# Shaping a nanobody against a DUF5678 domain

The surface we are looking at combines a stretch of strand, the sides of nearby helices and a few loop residues, with greasy and aromatic side chains lying among lysines and polar groups. It belongs to a DUF5678 domain-containing protein from a Flavobacteriales bacterium, and our binder is a nanobody.

The target sequence: MEKDFEYYLKNKKELKQKFGGSFLIIQNQNILNSLPSFKEAVHYLSSKQGDFLIQEINEEVDSQTTVLSL

The starting nanobody: QVQLVETGGGLVQTGGSLRLSCKASGRTSDIFEMGWFRQAPGKERDFVAKILWNIGRATYADSVKGRFTISRDNASNMVYLLMNNLKPEDTAVYYCAAQNPGSLDSYSADDFSYWGQGTQVTVSS

Predicted complex (target, then binder):
């Protein structure tokens, strides 16, 4: 989990450029998918198992970060 | 697991237009990105365009920017390539491709896991 947030921080500029305006799903320092809303991100994960980081990708400083354990 | 089928190729004169279609079927729930590559005789498959499946963000090769448009319809599992102002240099077999997650930048054919059979586009002078 902490490593996934560090992965996000390390790549933040590139991730904003590619995924800006979306919610990025990270697991084990890999991008699993991107979805246009938090609701859709949670729905995508409803069939998955494990721990996931859902990271809002925007240009604002107070982006949402969610850890979801399933 | 994912099957891709291209349609819409053909013969067209310089300056003409074609629309390619790609239908995805099978286990499509985890598709991350879809795209188009092309291969002229004796050459490698070259990147043409790609689109992030769920958010719709498109990326183009410089050689086709402004002439080609990629789009998708998630409800029908379709990806399209509208090709305008075609040139003889666009002559190639065009392949639809899809990848599951894992790579941050995927411009190489080696990064895509699923491929269609290809459709021939021929642009005559």
């Amino acid at each position: 989990m902490e490593k996934d947030f560090e992965y996000y921080l390390k790549n933040k500029k590139e991730l904003k450029q590619k995924f800006g305006g979306s919610f990025l799903i990270i697991q084990n320092q890999n991008i699993l998918n991107s979805l246009p809303s938090f609701k859709e991100a949670v729905h995508y994960l409803s069939s998955k198992q494990g721990d996931f980081l859902i990271q809002e990708i925007n240009e604002e400083v107070d982006s949402q970060t969610t850890v979801l354990s399933l | 697991q994912v099957q891709l089928v291209e349609t819409g190729g053909g013969l067209v004169q310089t300056g003409g237009s074609l629309r390619l279609s790609c239908k995805a079927s099978g286990r499509t729930s985890d598709i991350f990105e879809m795209g188009w590559f092309r291969q002229a005789p004796g050459k490698e498959r070259d990147f043409v365009a790609k689109i992030l499946w769920n958010i719709g963000r498109a990326t183009y090769a410089d050689s086709v920017k402004g002439r080609f448009t990629i789009s998708r319809d998630n409800a029908s599992n379709m990806v399209y390539l509208l090709m305008n102002n075609l040139k003889p240099e666009d002559t190639a077999v065009y392949y639809c491709a899809a990848q599951n997650p894992g790579s941050l930048d995927s411009y190489s054919a080696d990064d895509f896991s699923y491929w269609g059979q290809g459709t021939q586009v021929t642009v005559s002078s």

Every structure and every effect on binding here is computed, not measured. Numbering runs sequentially along each chain and follows no antibody scheme. Each variant carries swaps in the nanobody and is compared with the reference, the best design up to that point.

## 1. Position 32 in CDR1

We begin with p.Phe32Gln, which is predicted to impair binding. The phenylalanine rests against the target's Phe19, Ile31 and Asn33. With glutamine, the nanobody cannot be placed reliably, so we can only infer that a polar amide suits this largely greasy patch poorly. Phe32 stays.

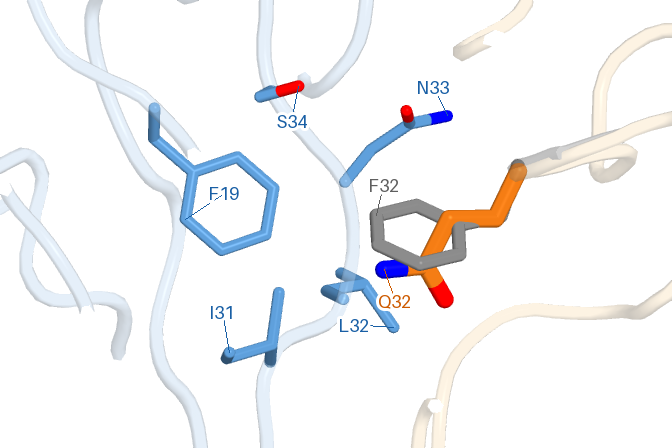
The p.Phe32Gln variant laid onto the reference pose near target Phe19, Ile31 and Asn33, with the old side chain gray, the new one orange and target residues blue. Here and below, any dashes link polar atoms that lie close in one sampled model; only those that persist from model to model count as bonds in the text.

## 2. Position 105 in CDR3

With p.Asp105Ile, predicted binding is weaker. Asp105 sits near the target's Glu14, so removing its negative charge might seem helpful. But the variant has no dependable pose, and the contacts do not explain the loss. We keep the aspartate.

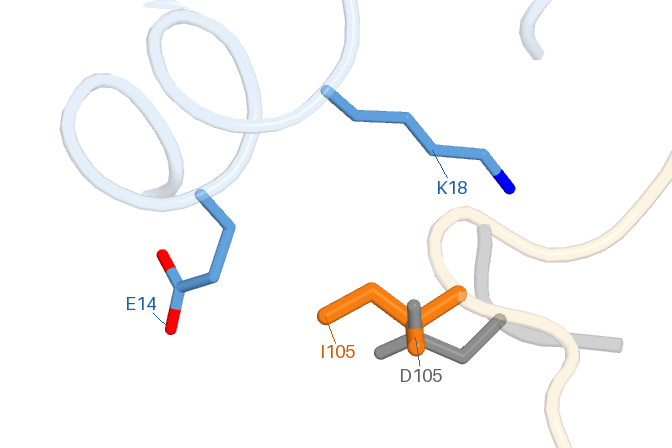
The p.Asp105Ile swap with target Glu14 and Lys18.

## 3. Position 29 in CDR1

Next comes p.Ser29Tyr, and the modelled interaction gets stronger. Serine only grazes the target's Tyr44. Tyrosine lies against that residue and hydrogen-bonds to the backbone of both His43 and Tyr44, so its extra reach probably accounts for the gain.

Elsewhere, the nanobody's Ser106 gains a hydrogen bond to target Lys18, while its Ile55 loses contact with target Phe19, Leu35 and Pro36. This variant becomes the reference.

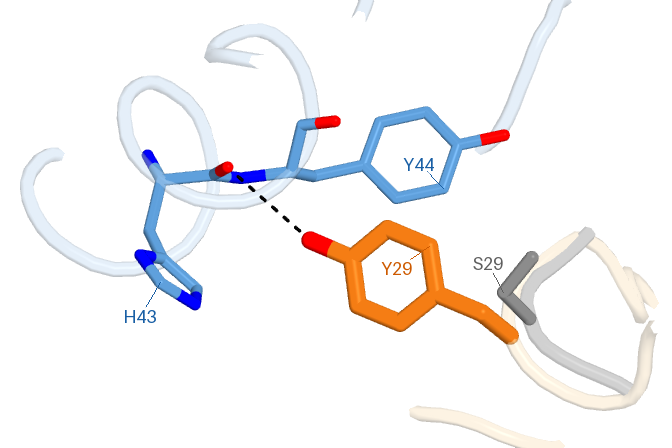
The p.Ser29Tyr swap with target His43 and Tyr44.

## 4. Positions 50, 54 and 55 in CDR2

Combining p.Lys50Gln, p.Asn54Tyr and p.Ile55Val is predicted to improve binding. Neutral Gln50 removes a positive charge from beside the target's Lys18. Tyr54 gives up asparagine's hydrogen bond to target Asn33 but nestles against Asn33, Leu35 and Tyr44. Val55 keeps target Ser22 and Ser34 and recovers Leu35 and Pro36.

The nanobody's Arg57 also gains a hydrogen bond to the backbone of target Gln17. Meanwhile, Tyr29 loses its bond to target His43, and Leu52 and Leu104 lose contacts with target Lys18. Less repulsion and better packing could both contribute, but we cannot credit any single swap. All three enter the reference.

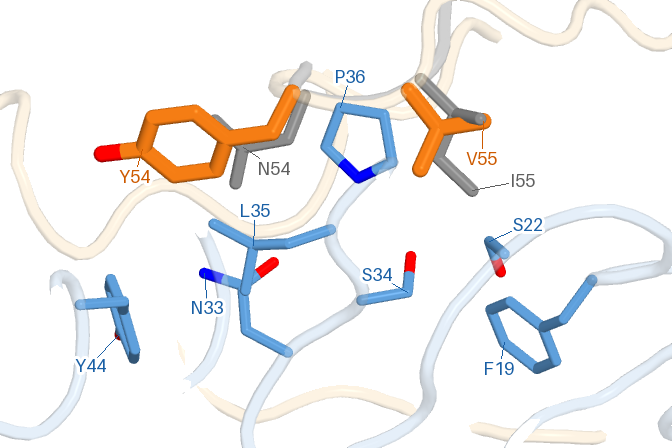
The p.Asn54Tyr and p.Ile55Val swaps with target Ser22, Asn33, Ser34, Leu35, Pro36 and Tyr44.

## 5. Position 104 in CDR3

The swap p.Leu104Ile leaves predicted binding essentially unchanged. Both isomers lie against the target's Asn11, Glu14 and Leu15, suggesting that the position of the branch matters little. Leu104 remains.

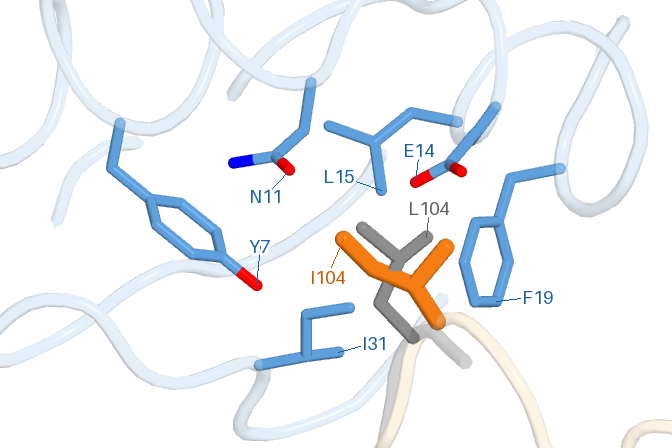
The p.Leu104Ile swap with target Asn11, Glu14 and Leu15.

## 6. Position 29 in CDR1

The variant carrying p.Tyr29Ser is expected to be a weaker binder. The packing against target Tyr44 and the hydrogen bond to its backbone give way to a glancing touch. This mirrors variant 3 and suggests that the ring still matters with the altered CDR2. We retain Tyr29.

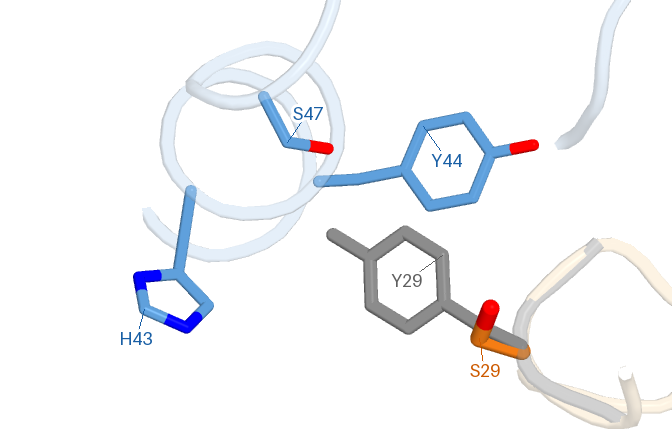
The p.Tyr29Ser swap with target His43, Tyr44 and Ser47.

## 7. Position 30 in CDR1

With p.Asp30Tyr, the modelled interaction gets much weaker. Aspartate makes a hydrogen bond to the target's Tyr44 and a salt bridge with its Lys48. Tyrosine merely leans on Lys48, apparently a poor exchange for those polar links. The reference stands.

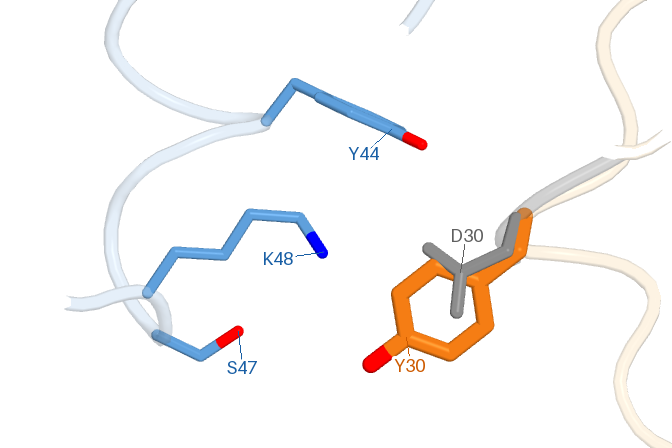
The p.Asp30Tyr swap with target Tyr44, Ser47 and Lys48.

## 8. Position 30 in CDR1

At the same position, p.Asp30Thr is predicted to impair binding severely. No trustworthy pose emerges, but threonine has no charge to offer the target's Lys48. Since both a large and a small neutral residue fare badly, the carboxylate is probably what counts. Asp30 stays.

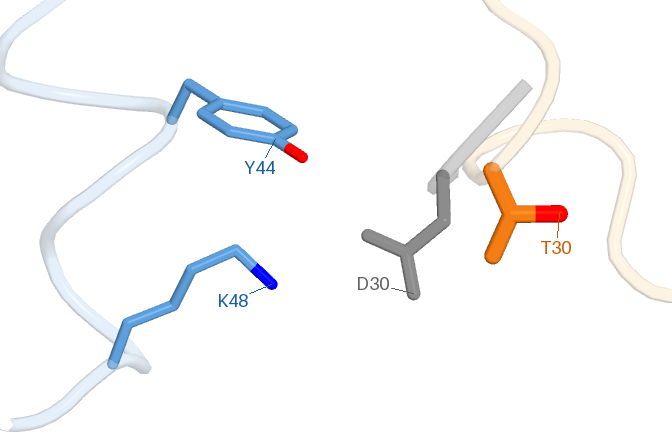
The p.Asp30Thr swap with target Tyr44 and Lys48.

## 9. Position 32 in CDR1

Predicted binding is weaker with p.Phe32Tyr. The ring still meets the target's Phe19, Ile31 and Asn33, and the nanobody's Pro101 even gains contact with target Leu32. Those contacts do not account for the decline, though the added hydroxyl may be awkward to bury. We leave this swap behind.

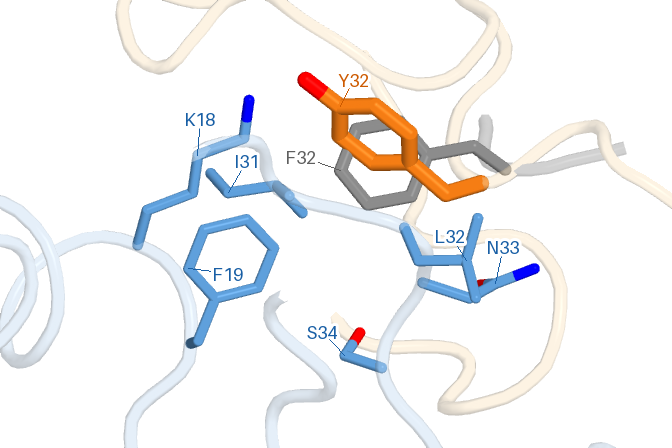
The p.Phe32Tyr swap with target Phe19, Ile31, Leu32 and Asn33.

## 10. Positions 29, 54 and 104

Together, p.Tyr29Ser, p.Tyr54Asn and p.Leu104Ile give a variant expected to be a far weaker binder. Its placement is uncertain, but it lacks both rings that meet the target's Tyr44. Alone, the swap at 29 is unfavorable and the one at 104 is neutral. Losing Tyr54 may add to the damage, though that swap is not isolated. None is adopted.

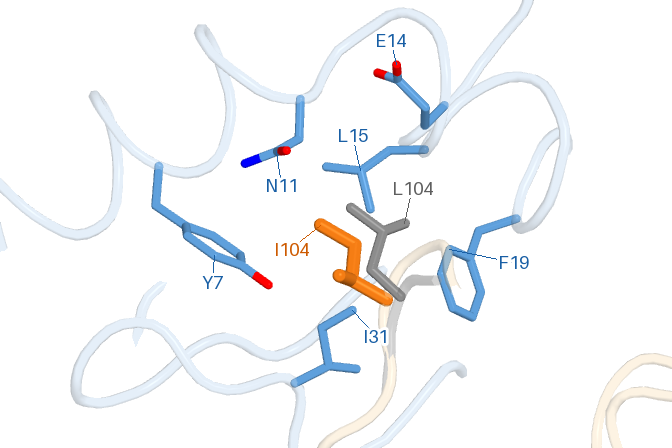
The p.Leu104Ile swap of this variant with target Asn11, Glu14 and Leu15.

## 11. Positions 29, 32 and 33 in CDR1

Now we combine p.Tyr29Trp, p.Phe32Trp and p.Glu33Asp, and the modelled interaction gets far weaker. In the reference, the two rings meet the target's Tyr44 and its Phe19 patch, while Glu33 forms a salt bridge with target Lys18. Tryptophans could crowd these sites, and the shorter acid could fall short of the lysine. Without a credible pose or separate swaps, we cannot tell. The reference holds.

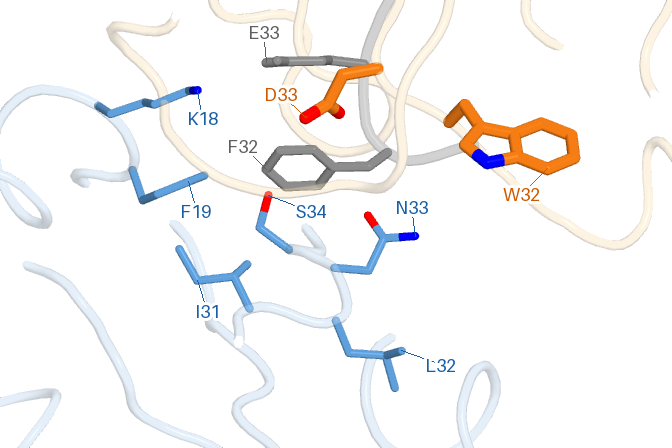
The p.Phe32Trp and p.Glu33Asp swaps, with the variant laid onto the reference pose, near target Lys18, Phe19, Ile31 and Asn33.

## 12. Position 52 in CDR2

The swap p.Leu52Val is predicted to impair binding. Both residues touch the target's Phe19, so a change of partner is not the explanation. Perhaps the shorter valine covers that ring less fully. We keep leucine.

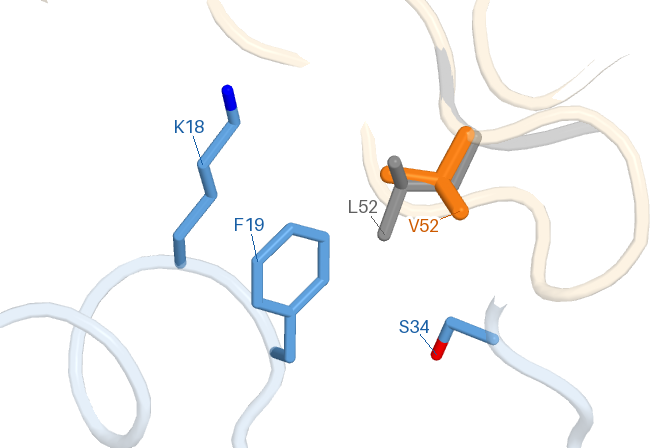
The p.Leu52Val swap with target Lys18, Phe19 and Ser34.

## 13. Position 32 in CDR1

With p.Phe32Leu, predicted binding is stronger. Leucine keeps the target's Ile31 and Asn33 but lets go of Phe19. The nanobody's Pro101 gains contact with target Leu32, although it does so with Tyr32 too, so that alone cannot explain the gain.

Taken with glutamine and tyrosine, this suggests a site that prefers a fully nonpolar side chain of moderate size. The variant is our new reference.

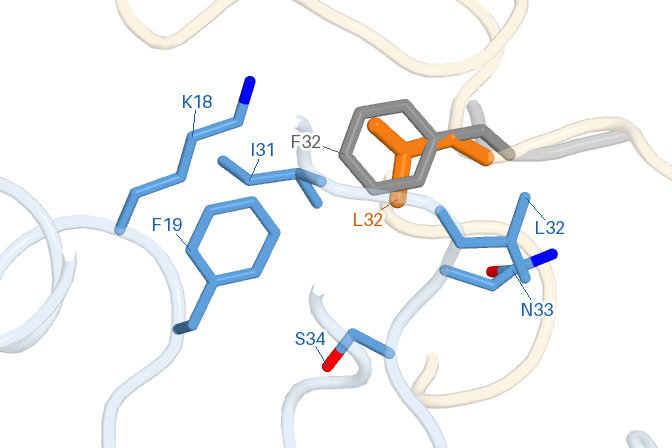
The p.Phe32Leu swap with target Phe19, Ile31, Leu32 and Asn33.

## 14. Position 57 in CDR2

For p.Arg57Asp, the modelled interaction gets much weaker. Arginine hydrogen-bonds to the backbone of the target's Gln17 and Gly20, where a helix gives way to a loop. The variant's pose is unresolved, but a short acid cannot donate such bonds and would probably be repelled by backbone carbonyls. Arg57 remains.

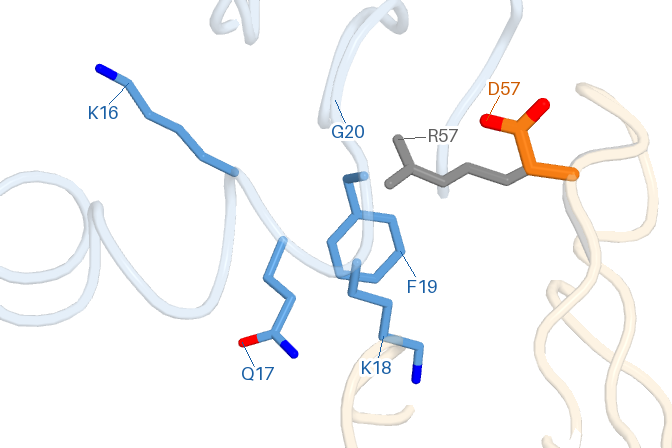
The p.Arg57Asp variant laid onto the reference pose near target Gln17, Lys18 and Gly20.

## 15. Positions 30, 103 and 104

A variant with p.Asp30Glu, p.Ser103Leu and p.Leu104Thr is expected to be a much weaker binder. Glu30 preserves the salt bridge with target Lys48 but loses the hydrogen bond to Tyr44. Leu103 only skims target Tyr7, Gln29 and Asn30. Thr104 keeps target Ile31 and adds a backbone hydrogen bond to Lys18, yet loses Asn11 and Leu15.

Either the missing bond or the reduced packing could be responsible. We carry none of these forward.

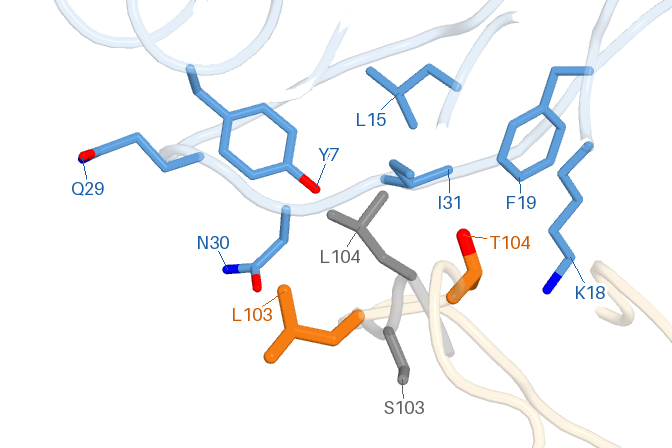
The p.Ser103Leu and p.Leu104Thr swaps with target Tyr7, Leu15, Lys18, Gln29, Asn30 and Ile31.

## 16. Positions 29, 30 and 52

Predicted binding is far weaker when p.Tyr29Asp, p.Asp30Glu and p.Leu52Pro come together. Asp29 hardly reaches the target's Asn33 and Tyr44. This time Glu30 keeps both links, to target Tyr44 and Lys48, and Pro52 touches target Lys18 as well as Phe19.

New backbone hydrogen bonds appear elsewhere, but the nanobody's Tyr54 loses target Tyr44, Val55 loses target Ser34, and Arg57 loses target Gly20. Uncovering Tyr44 is a plausible cause, as is proline's constraint on the backbone, but we cannot separate them. The reference is unchanged.

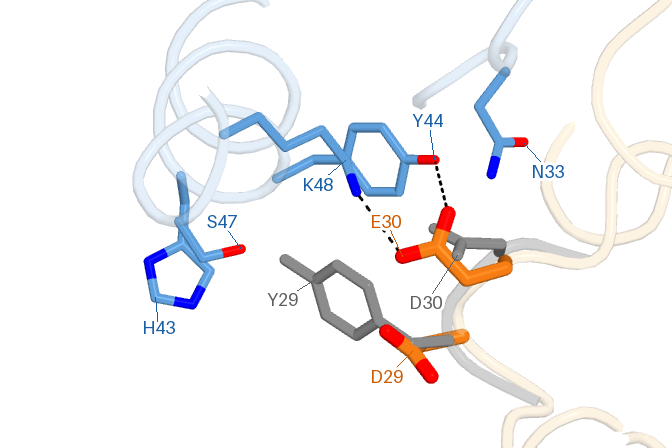
The p.Tyr29Asp and p.Asp30Glu swaps with target Asn33, Tyr44 and Lys48.

## 17. Position 104 in CDR3

On the present reference, p.Leu104Ile makes no appreciable difference to predicted binding. Either residue contacts the target's Asn11, Leu15 and Ile31, again suggesting tolerance for both shapes. We stay with leucine.

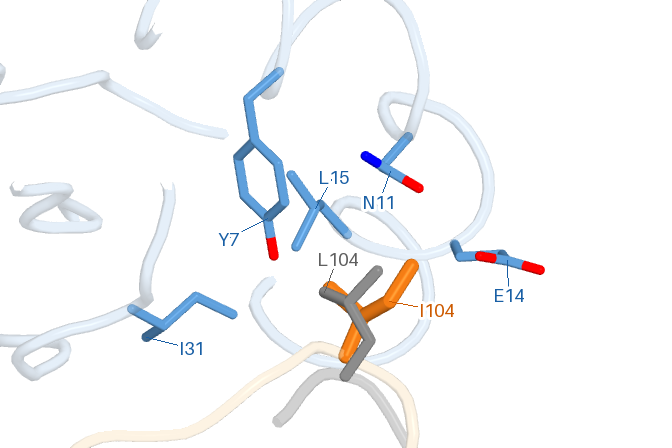
The p.Leu104Ile swap with target Asn11, Leu15 and Ile31.

## 18. Position 103 in CDR3

With p.Ser103Met, the modelled interaction stays about the same. Serine brushes the target's Ile31, while methionine brushes its Tyr7, Gln29 and Asn30. Neither packs closely, which probably explains the indifference. Ser103 is retained.

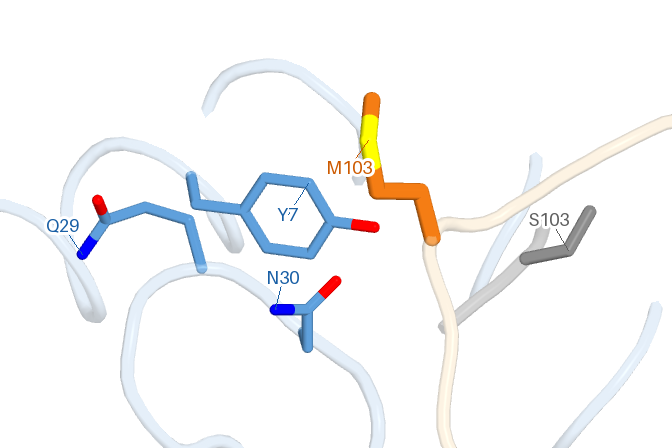
The p.Ser103Met swap with target Tyr7, Gln29 and Asn30.

## What this target wants from a binder

The best design is variant 13, carrying p.Ser29Tyr, p.Phe32Leu, p.Lys50Gln, p.Asn54Tyr and p.Ile55Val. It is expected to be a far stronger binder than the start, though its modelled interface is only moderately certain.

Its sequence: QVQLVETGGGLVQTGGSLRLSCKASGRTYDILEMGWFRQAPGKERDFVAQILWYVGRATYADSVKGRFTISRDNASNMVYLLMNNLKPEDTAVYYCAAQNPGSLDSYSADDFSYWGQGTQVTVSS

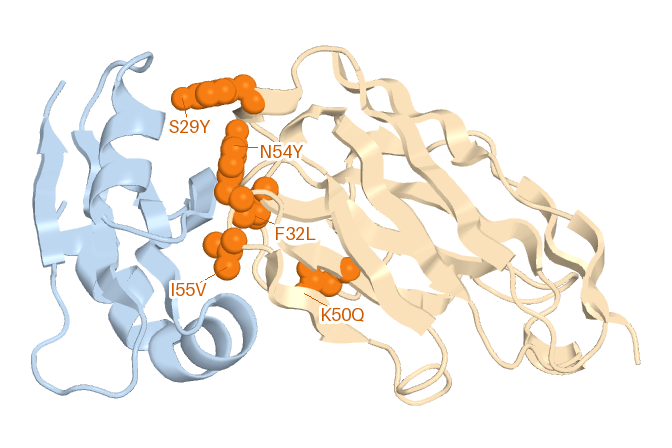
The final complex, with the target pale blue, the nanobody pale orange and the side chains that differ from the start as orange spheres.

In CDR1, the predictions favor tyrosine at 29 against the target's Tyr44, aspartate at 30 linking target Tyr44 and Lys48, and leucine at 32 on target Ile31 and Asn33. Glu33 pairs with target Lys18, though it is never swapped alone.

In CDR2, they favor leucine at 52 on the target's Phe19 and arginine at 57 reaching the backbone of target Gln17 and Gly20. Gln50, Tyr54 and Val55 are supported as a set, placing a neutral residue near target Lys18 and packing around target Leu35.

In CDR3, Pro101 rests on target Leu32, Gly102 bonds backbone to backbone with target Ile31, and Ser106 bonds to target Lys18, all without being swapped. Position 104 accepts leucine or isoleucine against target Leu15, and 103 tolerates serine or methionine.

The predictions argue against shrinking the nanobody's Tyr29 or Leu52, neutralizing Asp30, putting polar groups at 32, reversing the charge at 57, or replacing Asp105 with isoleucine. What they favor is well-fitted packing along the target's strand and around its Tyr44, held between polar anchors on either side.